# Reviewing a minibinder against a Eurotiomycetes carbonic anhydrase

The target is a carbonic anhydrase from Eurotiomycetes.

Target sequence: MPSRDTIAKFLANNEKYASTFPGTFTMEQMRPAMRSKDAEPTIVLTCVDPRCVPEAFFGPDMQAAVYRNAGGRVTEDVVRSINVLRALVNMGTVLVVHHTDCGVTHVTDEEIREYAISKNPAAAEIVNKIDFNLWREEHLVESVKEDVRKLRAEKSLDGIEVFGFTLDTQTAVVTEVDV

Starting binder sequence: MTVREILDEAIEYYKLMKEGKLDDKESYKEMRRKYRRLLRAFSEFLKETEGDEDKEDFKVEVFNHIFEFNVFMREFVEKKEEEGEDMSVSDDDD

Structure prediction before any mutation:
């Protein structure tokens, strides 16, 4: 079965990874450092796209949490997650990164809904209510501004610092968006 | 040994490894041992200094090195494995 072949490959890779694993820190070891008055705990919100890897374009030594979803969009769950991290580690900075040639620019709300409904008509009740937060390629910069403004206006996150960026997937260049 | 002494020993060994002066599997195993010792000592230090604001800067310093060592060791193994070396270790090696 192809899915089992994929799982077996990933588990074999994990066996090698675990056999050389140095150990890692605990939450109790990390939390005091992150909560200190001079720390600037940061989360990167970006796309699930395999070309968009914060640990690569910001460096393997990037000391930041990473949240990835389709399009790198500010959703209810992003707000939920940031609230948890603020309480846990005083998370105070969000970096929103959207990228060129994003998968969400290649599909429409209707296509997403029709696909789900074609698999199960009962899906209509669910997918017709979902906001997919898609954008068009020519509106890449505006998509960043929208999400930055949404987070800055979120009352549950009052005081949080938010910055926006674009990633060019063909050059790997990150450019800050003035919001 | 104090957490400061354990940390300083790990930093010295780390620097030698970064400089390429210690670049084999045995060096990785030794760094791993020093790193894991540091993790344990830091946990005890955190318990002993709970609520002690005078120690906050040092707690940050130790954690930042722990983070840096972790990144380095993962990259070191990846590079050695790309060169064809077997870097497998066991928990009994520390």
């Amino acid at each position: 079965m192809p899915s089992r072949d994929t799982i077996a490959k990933f588990l074999a890779n994990n066996e090698k990874y675990a056999s050389t694993f140095p150990g890692t820190f605990t939450m109790e070891q990390m939390r005091p450092a992150m909560r200190s008055k001079d720390a600037e705990p940061t989360i990167v919100l970006t796309c699930v796209d395999p070309r968009c890897v914060p640990e690569a374009f910001f460096g393997p030594d990037m000391q930041a949490a990473v949240y990835r979803n389709a399009g790198g969009r500010v959703t209810e769950d992003v707000v939920r997650s940031i609230n948890v991290l603020r309480a846990l580690v005083n998370m105070g900075t969000v970096l929103v990164v959207h990228h060129t040639d994003c998968g969400v620019t290649h599909v429409t709300d209707e296509e997403i809904r029709e696909y789900a409904i074609s698999k199960n008509p009962a899906a209509a009740e669910i997918v017709n209510k979902i906001d997919f937060n898609l954008w068009r390629e020519e509106h890449l910069v505006e998509s960043v501004k929208e999400d930055v403004r949404k987070l800055r206006a979120e009352k549950s996150l009052d005081g949080i610092e938010v910055f926006g960026f674009t990633l060019d997937t063909q050059t790997a260049v990150v450019t800050e968006v003035d919001v | 040994m104090t957490v400061r002494e354990i940390l300083d020993e790990a930093i010295e060994y780390y620097k030698l490894m970064k400089e390429g002066k210690l670049d084999d599997k045995e060096s990785y195993k030794e760094m791993r041992r020093k790193y894991r010792r540091l993790l344990r000592a830091f946990s005890e230090f955190l318990k002993e200094t709970e609520g002690d604001e005078d120690k906050e800067d040092f707690k940050v310093e130790v954690f930042n090195h722990i983070f840096e060592f972790n990144v380095f060791m993962r990259e070191f193994v990846e590079k050695k494995e790309e060169e064809g070396e077997d870097m497998s270790v066991s928990d009994d090696d520390d």

All structures and binding outcomes here come from computation, and none has been measured.

## 1. L46R+V60F+N70V

The starting design is the first template. Its Leu46 (helix 2) rests against target Gln29, while on helix 3 Val60 meets target Ala33 and Asn70 hydrogen-bonds to the target's Gly23 backbone. The model says these substitutions greatly weaken the interface, so the template stays.

Arg46 forms a salt bridge with target Glu28, and Phe60 spreads from target Ala33 toward Ala39. However, Val70 cannot hydrogen-bond through its side chain, and binder Leu39 loses target Phe25. New peripheral contacts may not repay central losses, though no single substitution can be blamed.

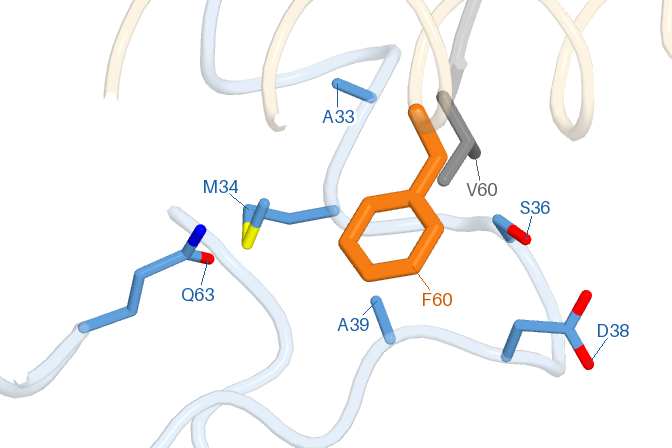
V60F, with the old side chain in gray, the new one in orange, and target residues including Ala33, Met34 and Ser36 in blue. Throughout, dashed lines are the polar contacts of just the one model drawn; the text follows the consensus of the predictions, so the two can differ.

## 2. R74Y

Binder Arg74, on helix 3, lies against Pro22 in a target loop. The R74Y variant's predicted binding underperforms the template's, and it is dropped.

Tyr74 contacts target Tyr17 instead. Arginine's long, flexible chain probably covers the proline in a way the rigid ring cannot.

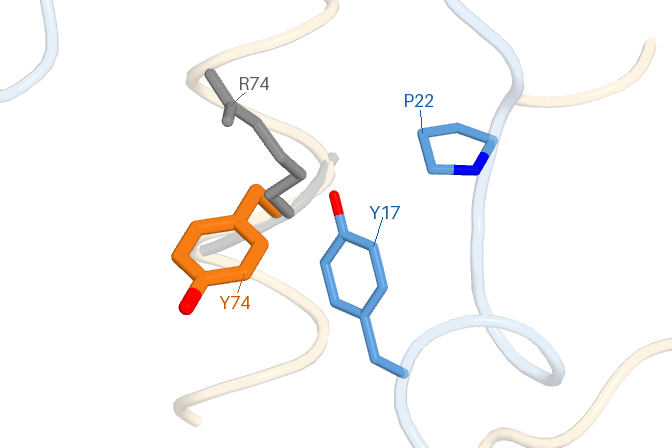
R74Y with target Tyr17 and Pro22.

## 3. Y28R

Binder Tyr28, on helix 2, hydrogen-bonds to the backbone of target Thr20. For Y28R, the predicted direction of binding is downward, and the template is kept.

Arg28 finds no lasting partner, and binder Val89 loses its backbone bond to target Ser19, although binder Tyr35 and Asn70 gain hydrogen bonds. Tyrosine's ring likely holds its hydroxyl in place, whereas a flexible donor wanders.

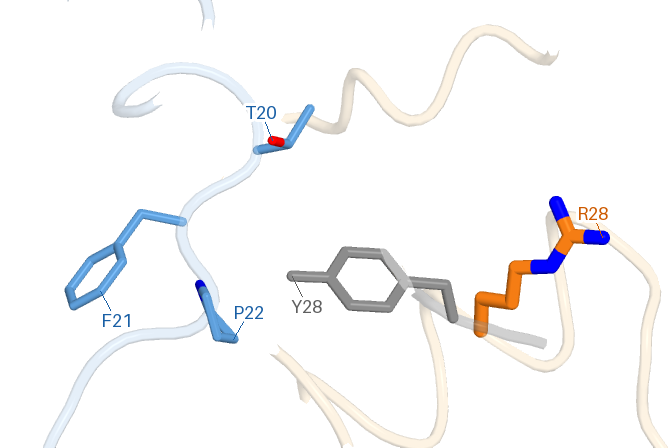
Y28R with target Thr20, Phe21 and Pro22.

## 4. V89A

Val89, in the binder's C-terminal loop, makes a backbone-to-backbone hydrogen bond with target Ser19. The V89A variant's affinity is estimated to be close to the template's, and it is not adopted.

Ala89 only grazes Ser19, and binder Ser88 also loses its bond there. The hydrogen bond to target Phe21 passes from binder Arg32 to Arg36. The tail's bonds to Ser19 therefore appear to contribute little.

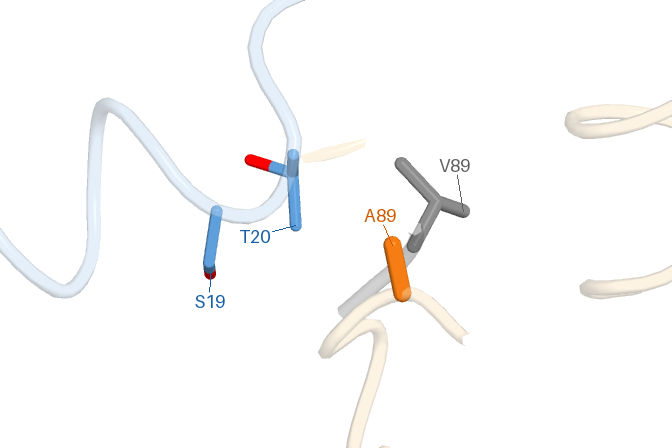
V89A with target Ser19 and Thr20.

## 5. Y35Q

Binder Tyr35, on helix 2, covers target Pro22 and Gly23. In the prediction, the Y35Q variant seems to bind less strongly than the template, which stays.

Gln35 scarcely reaches Pro22. Despite some gains elsewhere, binder Asn70 loses its bond to target Gly23, and binder Leu39 and Glu75 lose target Thr24 and Pro60, respectively. A flat ring probably suits this proline-glycine stretch better than a flexible amide.

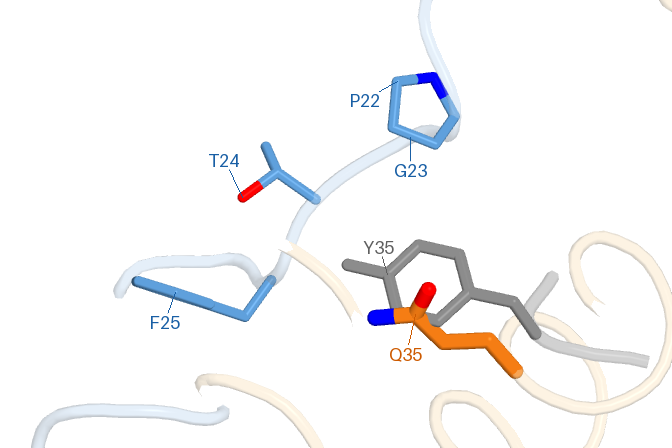
Y35Q with the target loop from Pro22 to Phe25.

## 6. E81R

Binder Glu81, on helix 3, brushes target Lys16 and Thr20. After E81R, the modelled interface is plausibly less stable, and the substitution is discarded.

Arg81 makes no persistent target contact. So little is lost that contacts hardly explain the result, but a positive charge near Lys16 may be unfavorable.

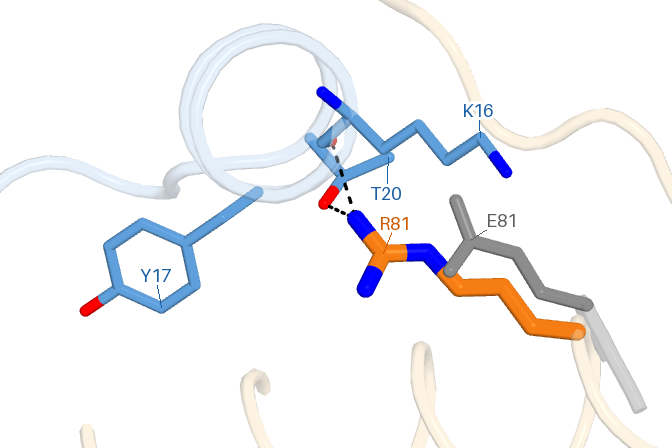
E81R with target Lys16, Tyr17 and Thr20.

## 7. Y28M+L46H+M87T

On binder helix 2, Tyr28 bonds to the target's Thr20 backbone and Leu46 meets target Gln29. Met87, in the tail, skims target Ser19 and Thr20. The model says the combination severely weakens the interface, so the template stands.

The binder can no longer be placed reliably, leaving no contacts to interpret. Methionine lacks Tyr28's hydroxyl, which could matter as it may have in Y28R, but the other substitutions could equally be responsible.

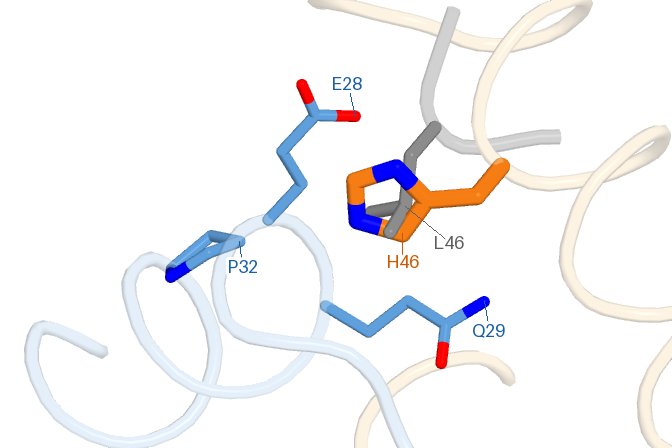
L46H with target Glu28, Gln29 and Pro32.

## 8. Y28F+L39Y+F63W

Besides the Tyr28 bond to target Thr20, this variant alters central positions. Binder Leu39 (helix 2) contacts target Thr24 and Phe25 and makes a backbone hydrogen bond to Gln29. Binder Phe63 (helix 3) nestles among target Phe25, Gln29, Met30, Ala33 and Met34. Predicted binding falls far short of the template's, and nothing is kept.

No dependable binding arrangement emerges. Larger rings may crowd the area around Phe25 while Phe28 gives up a hydrogen bond, but these effects cannot be separated.

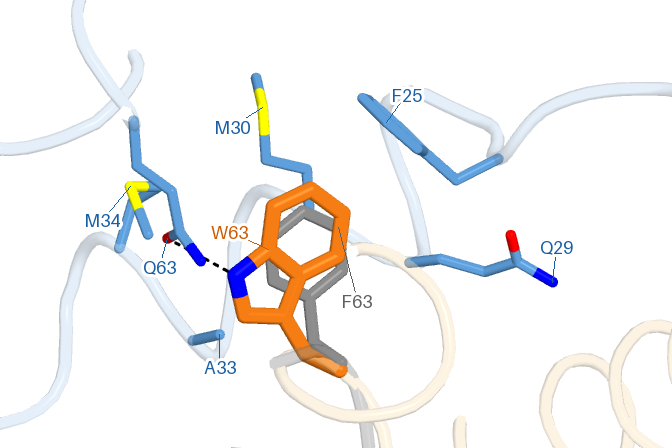
F63W with target Phe25, Gln29, Met30, Ala33 and Met34.

## 9. Y35F+F42W+S88T

On binder helix 2, Tyr35 covers target Pro22 and Gly23, and Phe42 leans on target Gln29. In the tail, Ser88 hydrogen-bonds to target Ser19. Predicted binding moves in neither direction, and the template remains.

Phe35 lies over target Gly23 and Thr24, Trp42 adds a hydrogen bond to the Gln29 backbone, and Thr88 makes only glancing contacts. Set beside Y35Q, this suggests that the ring at 35 matters more than the hydroxyl, although gains and losses could be cancelling.

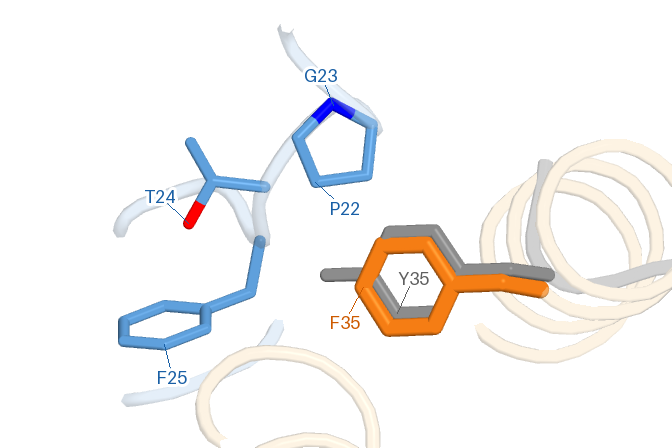
Y35F with target Pro22, Gly23, Thr24 and Phe25.

## 10. M73K

Binder Met73, on helix 3, sits against target Pro22. The M73K variant's affinity is estimated to be far lower than the template's, and it is set aside.

The model finds no trustworthy placement for the binder. Lysine is about as long as methionine, so the likely problem is a charge in the nonpolar surroundings of the proline, possibly also disturbing the binder's own helix packing.

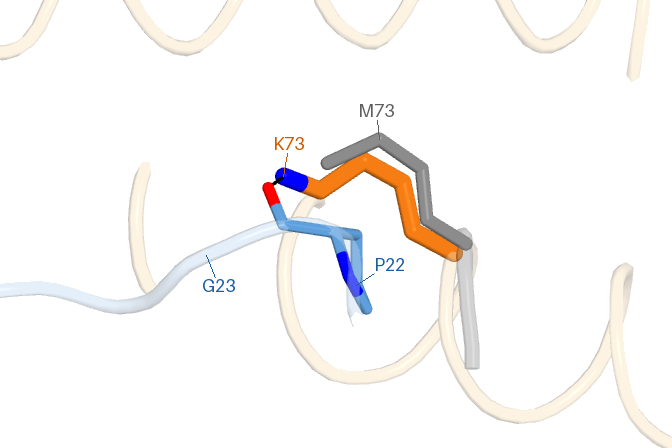
M73K with target Pro22 and Gly23.

## 11. Y35S

This variant shrinks binder Tyr35, which lies across target Pro22 and Gly23. It seems from the prediction to bind less strongly than the template, and is not retained.

Ser35 keeps no regular target contact. As in Y35Q, binder Asn70 loses target Gly23 and binder Glu75 loses target Pro60. The repeated pattern suggests that an aromatic ring here helps seat helix 3 as well.

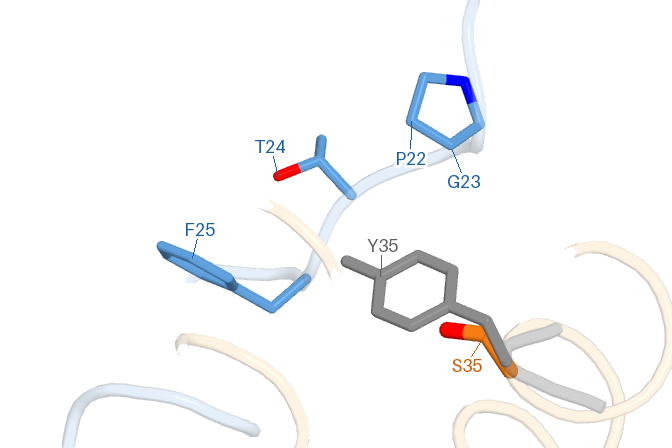
Y35S with target residues Pro22 through Phe25.

## 12. F63I+E75F+S88Y

On binder helix 3, Phe63 fills the patch around target Phe25 and Met30, and Glu75 touches target Pro60. Ser88, in the tail, bonds to target Ser19. After these substitutions, the modelled interface is plausibly much less stable, so the template is unchanged.

The predicted complex is too uncertain to inspect. Isoleucine may underfill Phe63's place, but either added aromatic could also interfere.

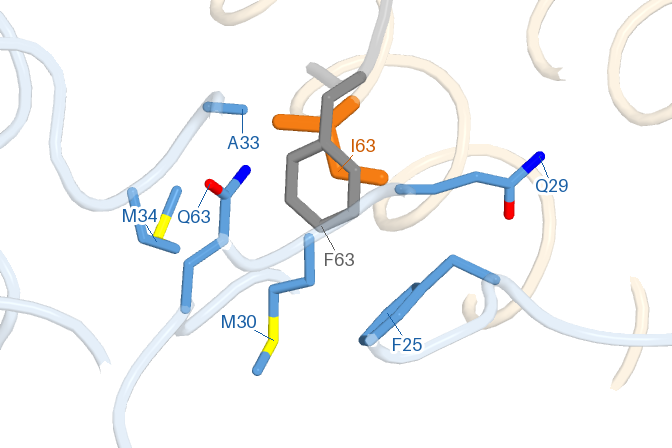
F63I with target Phe25, Gln29, Met30, Ala33 and Met34.

## 13. S43D

Binder Ser43, on helix 2, hydrogen-bonds to target Gln29. The model says S43D strengthens the interface, and this variant becomes the template.

Asp43 only grazes Gln29. Binder Lys59 gains contact with target Pro32, while binder Phe63 loses target Met34. These shifts do not clearly explain the gain, though a carboxylate is a reasonable neighbor for a glutamine amide.

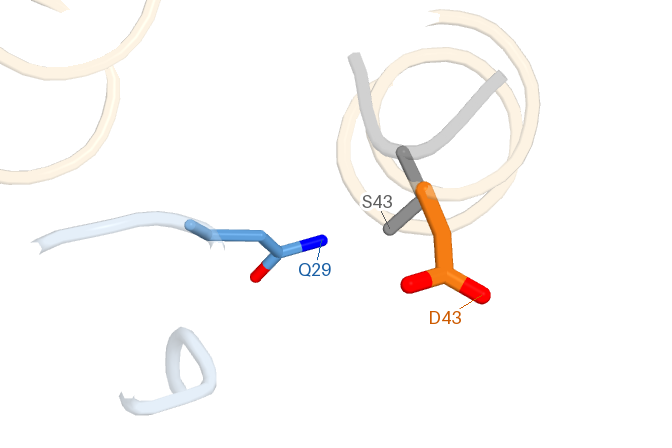
S43D with target Gln29.

## 14. F42L+E56G+N64D

In the template carrying S43D, Phe42 (helix 2) rests on target Gln29, while Glu56 and Asn64 (helix 3) lightly touch target Pro32 and Gln63, respectively. The variant's predicted binding underperforms the template's, and none of its substitutions is kept.

Leu42 still meets Gln29, Asp64 hydrogen-bonds to Gln63, and other hydrogen bonds appear. Yet binder Lys59, Val60 and Ile66 lose target Pro32, Ala33 and Phe25, respectively. Glycine may loosen helix 3, though its effect is not isolated. The added hydrogen bonds apparently fail to offset the lost packing.

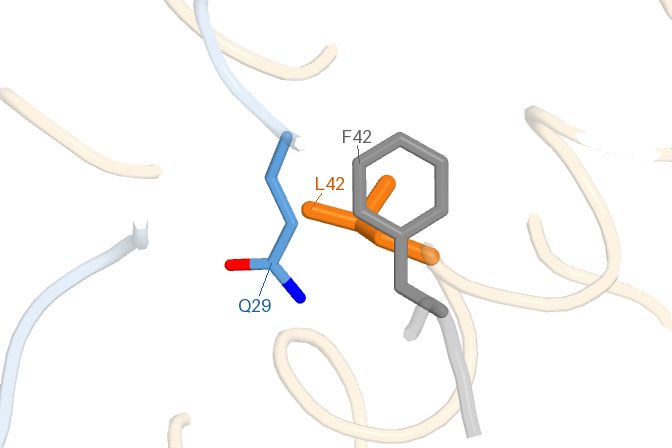
F42L with target Gln29.

## 15. F58L+E75Q+E81M

All these positions lie on binder helix 3. Phe58 has no sustained target contact, Glu75 touches target Pro60, and Glu81 brushes target Thr20. The predicted direction of binding is upward, and the substitutions join S43D in the template.

Leu58 remains out of contact and Gln75 keeps Pro60, while Met81 settles against target Lys16 and Thr20. Binder Asp43 now hydrogen-bonds to target Gln29, and binder Val89 gains Thr20. Methionine may offer nonpolar contact without the charge of E81R, and Gln75 may ease repulsion near target Asp61, but the credit cannot be divided.

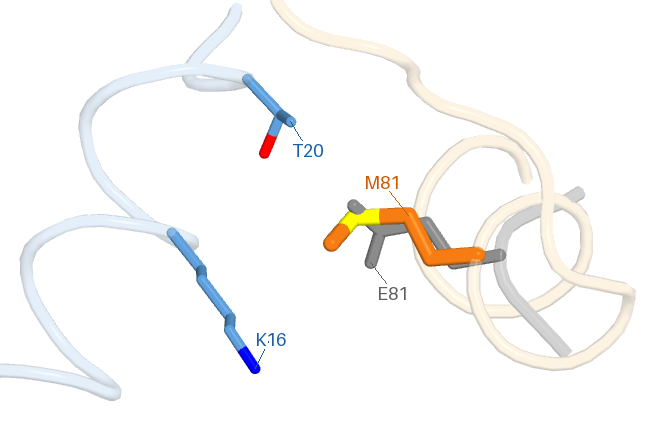
E81M with target Lys16 and Thr20.

## The resulting design

The best design carries S43D+F58L+E75Q+E81M. It is predicted to bind far better than the starting design, with a confidently modelled interface.

Final binder sequence: MTVREILDEAIEYYKLMKEGKLDDKESYKEMRRKYRRLLRAFDEFLKETEGDEDKEDLKVEVFNHIFEFNVFMRQFVEKKMEEGEDMSVSDDDD

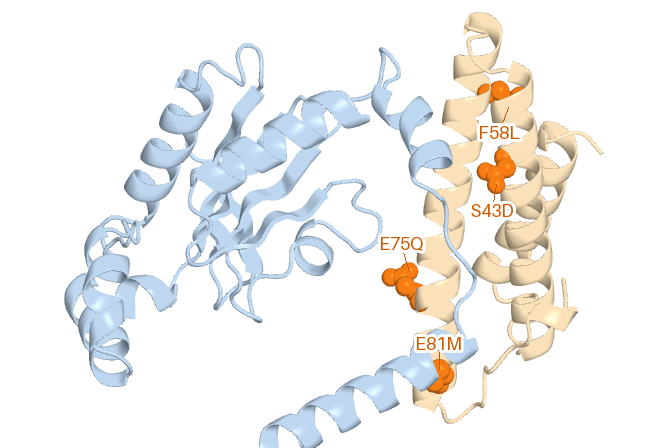
The whole final complex, with the target in pale blue, the binder in pale orange, and side chains that differ from the start as orange spheres.

## What this target wants from a binder

The predictions favor close coverage of the target's Pro22 to Phe25 loop. On the binder, that means an aromatic ring at 35, an uncharged methionine at 73 and arginine rather than tyrosine at 74. Binder Tyr28 and Asn70 hydrogen-bond to the target backbone along this stretch, although only Tyr28 is tested alone.

Binder Leu39, Phe63, Ile66 and Phe67 surround target Phe25, with Phe63 extending onto the adjoining helix. Variants that resize Leu39 or Phe63 fare much worse in the model, always alongside other substitutions, so keeping these hydrophobic shapes is the cautious choice.

At the edges, the predictions favor aspartate at binder position 43 beside target Gln29 and, as a group, Leu58, Gln75 and Met81. The tail's hydrogen bonds to target Ser19 look dispensable. The predictions argue against arginine at binder position 28 or 81, lysine at 73, glutamine or serine at 35, and trading established packing for extra polar contacts.